Designing a minibinder against an SCO family protein

How does a small helical protein grip a surface where oily side chains lie beside charged ones and exposed backbone? Covering nonpolar groups is favorable, but any polar group stripped of water needs a new partner. That is the problem posed by this site on an SCO family protein from Rhodobacterales.

Target sequence: MNMRMRLWVFVTMPFIACANLAAGEQLSLPDAPVTDAFYQTEGFVSRLQGAGTVIVSFSFIECTTLCPITNVILAEVDDRIVAEGLPLTIVTLTIDPVNDTPEKLAEAAQAVGASDRWLWLTAAPMDTFLLLDSLGLPPGPIEDHNPMLLIGNVGSGEFQRLVGLPEPDGLIDLAMGF

Starting binder, 64 residues: MTKEEIEKAAKYLAGQYFEDFSDSESVDEAYDLILELMEDMKDELTPEEFRELADAVYKLLKEQ

All structures and binding effects here are predicted by computation rather than measured in a laboratory. Each variant is built on the best design so far, the incumbent, and compared with it.

1. Is the variant with M41Y and E44Q predicted to strengthen or weaken binding? To weaken it greatly. In the starting binder's loop, Met41 lies against target Pro125 and Met126, while Glu44 touches that stretch and hydrogen-bonds to the Met126 backbone. The variant finds no reliable placement. Either the bulkier ring or the lost charge could be responsible.

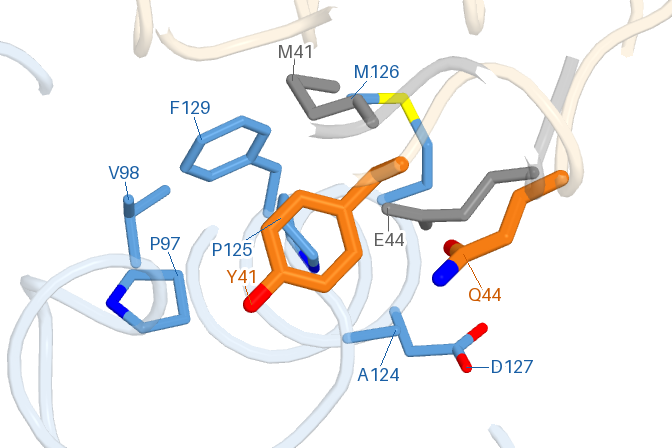
The M41Y and E44Q swaps near target Pro125, Met126 and Asp127, with old side chains gray, new ones orange and target residues blue. Dashes in these pictures mark polar contacts in a single prediction; only those that persist from model to model count as bonds in the text.

2. Put plainly, does K11F help or harm predicted binding? It harms it badly. Binder Lys11, in the first helix, rests against target Pro139. An aromatic ring might seem a natural partner for proline, yet no dependable complex emerges. Perhaps this spot needs a flexible chain with a water-friendly tip.

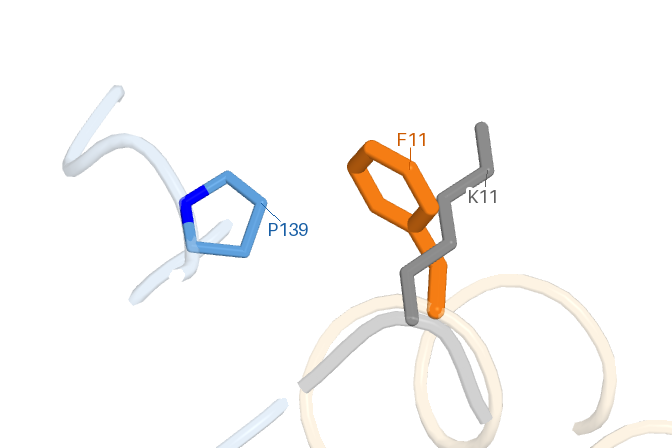
The K11F swap beside target Pro139.

3. With Y12W and Y17L, does predicted binding drop? Yes, steeply. In the first helix, binder Tyr12 nestles among target Phe129, Leu132, Asp133 and Pro139 and hydrogen-bonds to the backbone of residues 132, 133 and 137. Binder Tyr17 hydrogen-bonds to target Asp96. Both hydroxyls disappear and the binding mode becomes uncertain, but neither swap can be singled out.

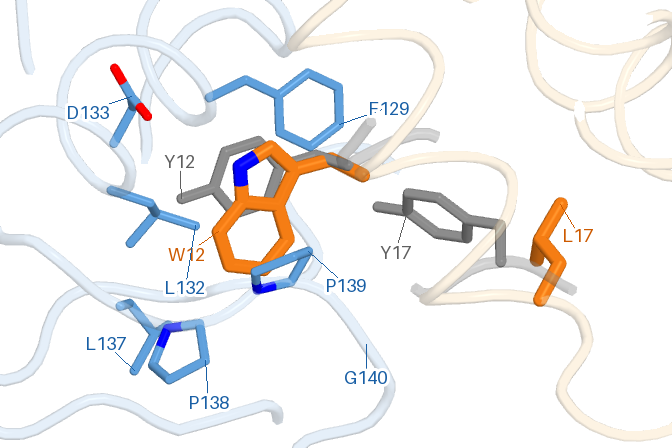
The Y12W and Y17L swaps, with target Phe129, Leu132, Asp133 and Pro139.

4. Should L37M with M41Y strengthen or weaken binding? Neither; predicted binding stays about the same, and the incumbent remains. In the binder's second helix, Met37 settles against target Val98, which leucine only grazed. Binder Tyr41 keeps target Pro125 but gives up Met126, and Glu44 loses its backbone hydrogen bond. Gains and losses may simply cancel.

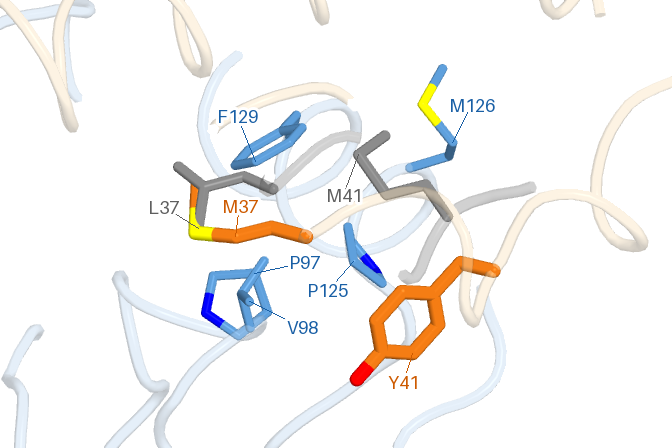
The L37M and M41Y swaps near target Val98, Pro125 and Met126.

5. Does E44A help or harm the binder's predicted grip? It harms it severely, leaving no trustworthy pose. Alanine can neither reach as far along target Ala124, Pro125 and Met126 nor make the side-chain hydrogen bonds of binder Glu44. A carboxylate suits the exposed backbone NH groups where a target helix begins, which may explain the loss.

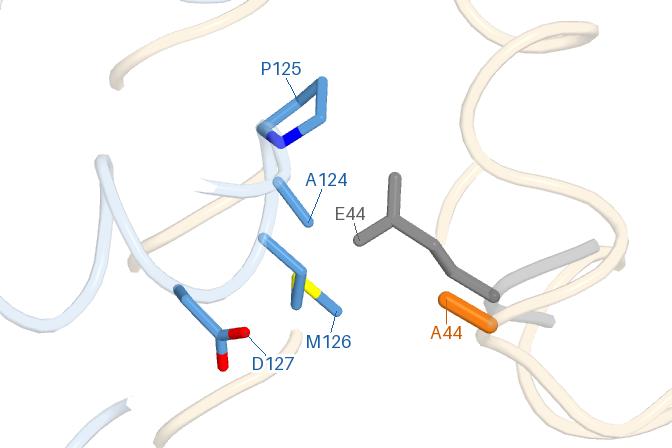
The E44A swap beside target Ala124, Pro125, Met126 and Asp127.

6. Take K8R with F21L: does predicted binding fall? No, it climbs, and this variant becomes the incumbent. Like lysine, binder Arg8 leans on target Leu130 and forms a salt bridge with Asp133. Binder residue 21, also in the first helix, has no lasting target contact before or after, while Leu53 newly meets target Met126. Arginine's broad charged tip may pair better with aspartate, but either swap could account for the gain.

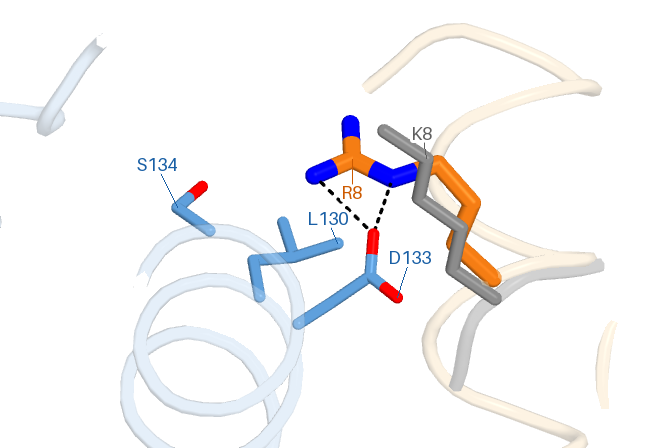
The K8R swap near target Leu130, Asp133 and Ser134.

7. Are Y12F and E19K together expected to strengthen or weaken binding? To weaken it sharply, with no convincing complex. Binder Glu19, in the first helix, touches target Pro141 and sits near the like-charged Asp144, so lysine looks sensible. But phenylalanine lacks the hydroxyl with which binder Tyr12 can bond to the target backbone. That is a plausible cause, though the swaps are not separated.

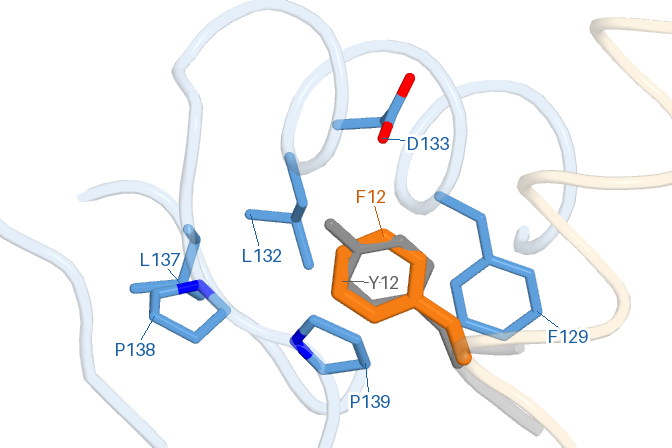
The Y12F swap among target Phe129, Leu132, Asp133 and Leu137.

8. Do R8K and M41G help or harm predicted binding? They harm it greatly, and the binder's placement is unresolved. Lysine already served at binder position 8 in the starting design, so suspicion falls more on glycine, which removes Met41's cover over target Pro125 and Met126 and may loosen the loop. Both could contribute.

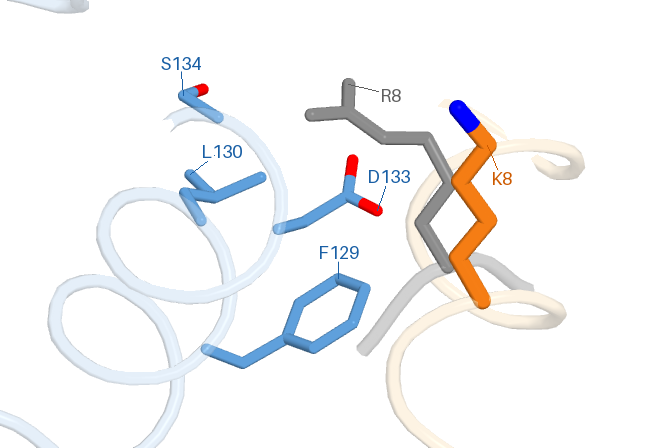
The R8K swap near target Leu130 and Asp133.

9. Given R8K and K11M, does computed binding drop? Yes, a long way. Binder Lys8 keeps the salt bridge to target Asp133 but leaves Leu130, and Met11 still touches target Pro139. Elsewhere, binder Gln16 loses its hydrogen bond to the target Ile95 backbone, and Glu19 and Leu53 lose their packing. Similar local contacts can evidently accompany a poorer overall fit.

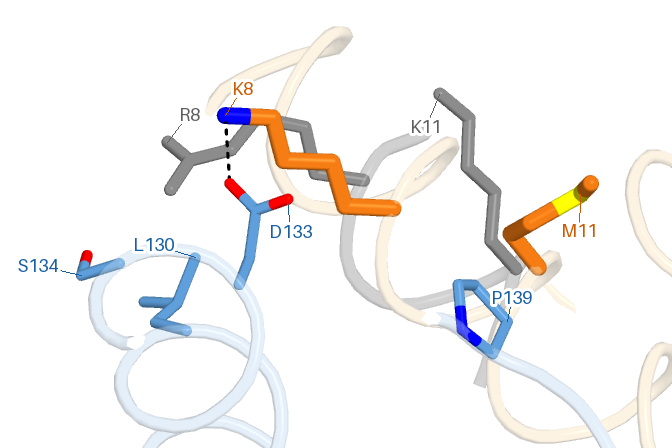
The R8K and K11M swaps near target Leu130, Asp133 and Pro139.

10. Is Q16Y predicted to strengthen or weaken binding? To strengthen it, so Tyr16 joins the incumbent. This first-helix residue keeps glutamine's contact with target Ile142 but gives up the hydrogen bond to the Ile95 backbone. Binder Lys11 also gains a salt bridge with target Asp133. A broad ring probably covers this nonpolar patch better than an amide.

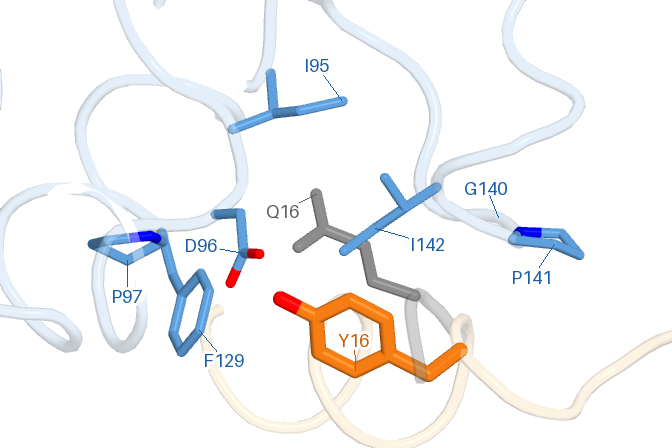
The Q16Y swap near target Ile95, Pro141 and Ile142.

11. Does M41Y on its own help or harm predicted binding? It harms it heavily. In the incumbent, binder Met41 fits against target Val98, Pro125 and Met126, whereas the tyrosine variant has no secure pose. The rigid ring may fit poorly in these particular surroundings, though it was tolerated alongside L37M in an earlier background.

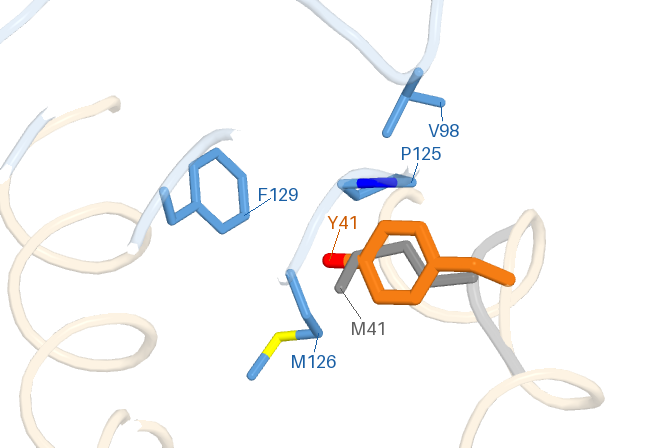
The M41Y swap laid onto the earlier design's pose, near target Val98, Pro125 and Met126.

12. Now take L35E with M41Y: does predicted binding drop? No, it climbs, and both swaps enter the incumbent. Binder Tyr41 lies on target Ala124 and Pro125, leaving Val98 and Met126. Binder Tyr12 gains packing on target Leu137 and another hydrogen bond to Asp133, while Glu19 moves away from target Asp144 and Lys11 loses its salt bridge. Since M41Y alone fared poorly, L35E makes the difference here. Yet this second-helix position has no persistent target contact, so the contacts do not explain how.

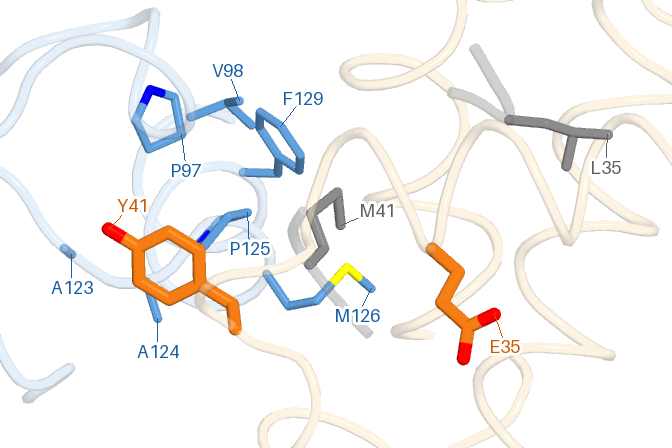
The L35E and M41Y swaps, with target Val98, Ala124, Pro125 and Met126.

13. Is E5L expected to strengthen or weaken binding? To weaken it drastically, leaving the pose in doubt. Binder Glu5, early in the first helix, rests on target Leu130, so leucine seems a good match. That contact does not explain the result; glutamate's charge may help stabilize the helix.

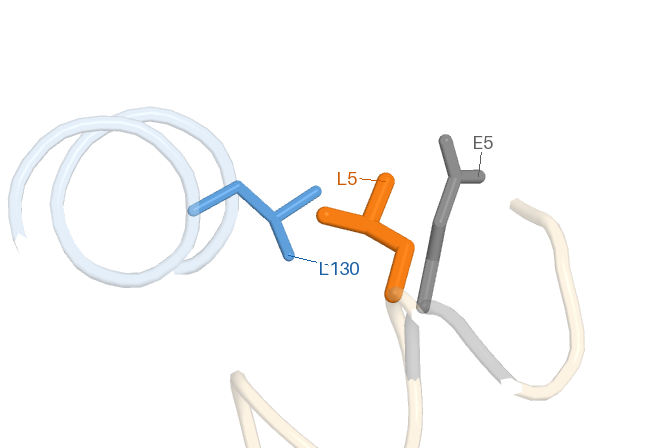
The E5L swap laid onto the earlier design's pose, beside target Leu130.

14. Do Y12F and L37Y help or harm predicted binding? They harm it greatly. Binder Tyr37 touches target Val98 as leucine did. Phe12 keeps all of tyrosine's packing partners but loses its hydrogen bonds to target Asp133 and Leu137, and binder Tyr16 loses its hold on target Pro138 and Pro139. This suggests that filling the pocket is not enough, although L37Y may share the blame.

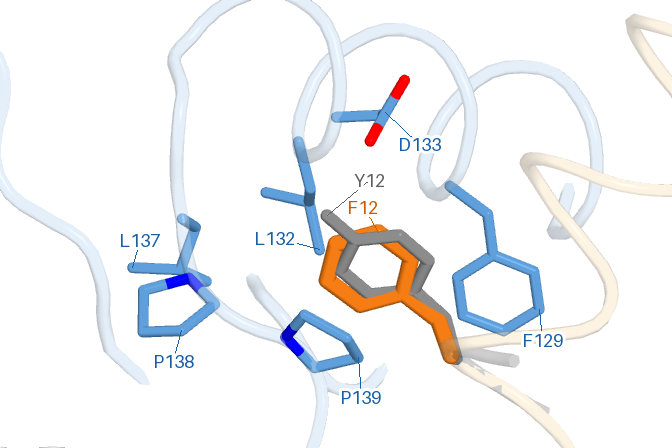
The Y12F swap among target Phe129, Asp133, Leu137 and Pro139.

15. With E5R and Y12S, does predicted binding fall? Yes, steeply, and no credible complex forms. Arginine reverses the binder's charge beside target Leu130. Serine keeps a hydroxyl at binder position 12 but is probably too short to fill the pocket or reach tyrosine's partners. Either could be costly.

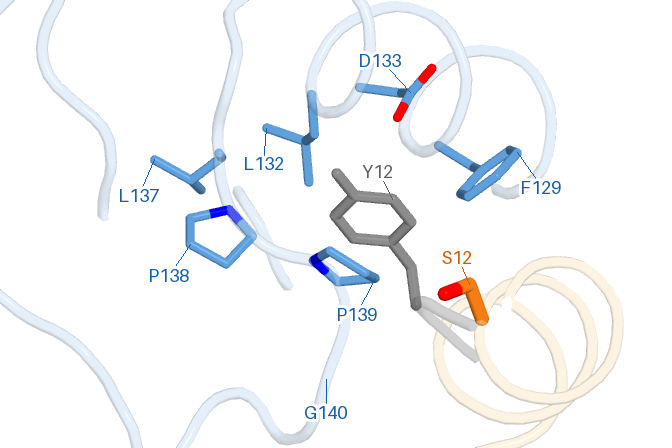
The Y12S swap among target Phe129, Leu132, Asp133 and Pro139.

The best design is variant 12, carrying K8R, Q16Y, F21L, L35E and M41Y. Its interface is confidently modelled, and its predicted binding is far better than the starting binder's.

Final sequence: MTKEEIERAAKYLAGYYFEDLSDSESVDEAYDLIEELMEDYKDELTPEEFRELADAVYKLLKEQ

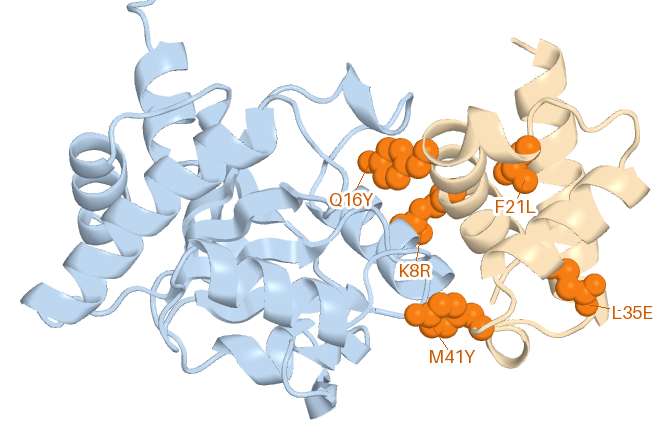
The final complex, with the target pale blue, the binder pale orange and side chains that differ from the start as orange spheres.

What does this target want? The predictions favor a first helix centered on binder Tyr12, its ring between target Phe129 and Pro139 and its hydroxyl within reach of Asp133 and the Leu137 backbone. Around it, they favor Arg8 pairing with target Asp133, Tyr16 covering target Ile95 and Ile142, and Tyr17 bonding to target Asp96. Target Pro125 and Met126 take nonpolar cover, supplied by binder Ala9, Met38, Tyr41, Leu45 and Leu53, with Glu44 bonding to the nearby target backbone.

The predictions argue against shortening binder Glu44, putting leucine at 5 or phenylalanine at 11, and, less directly, replacing Tyr12. They favor Tyr41 only with a suitable companion, here Glu35, so residues away from the interface deserve attention too.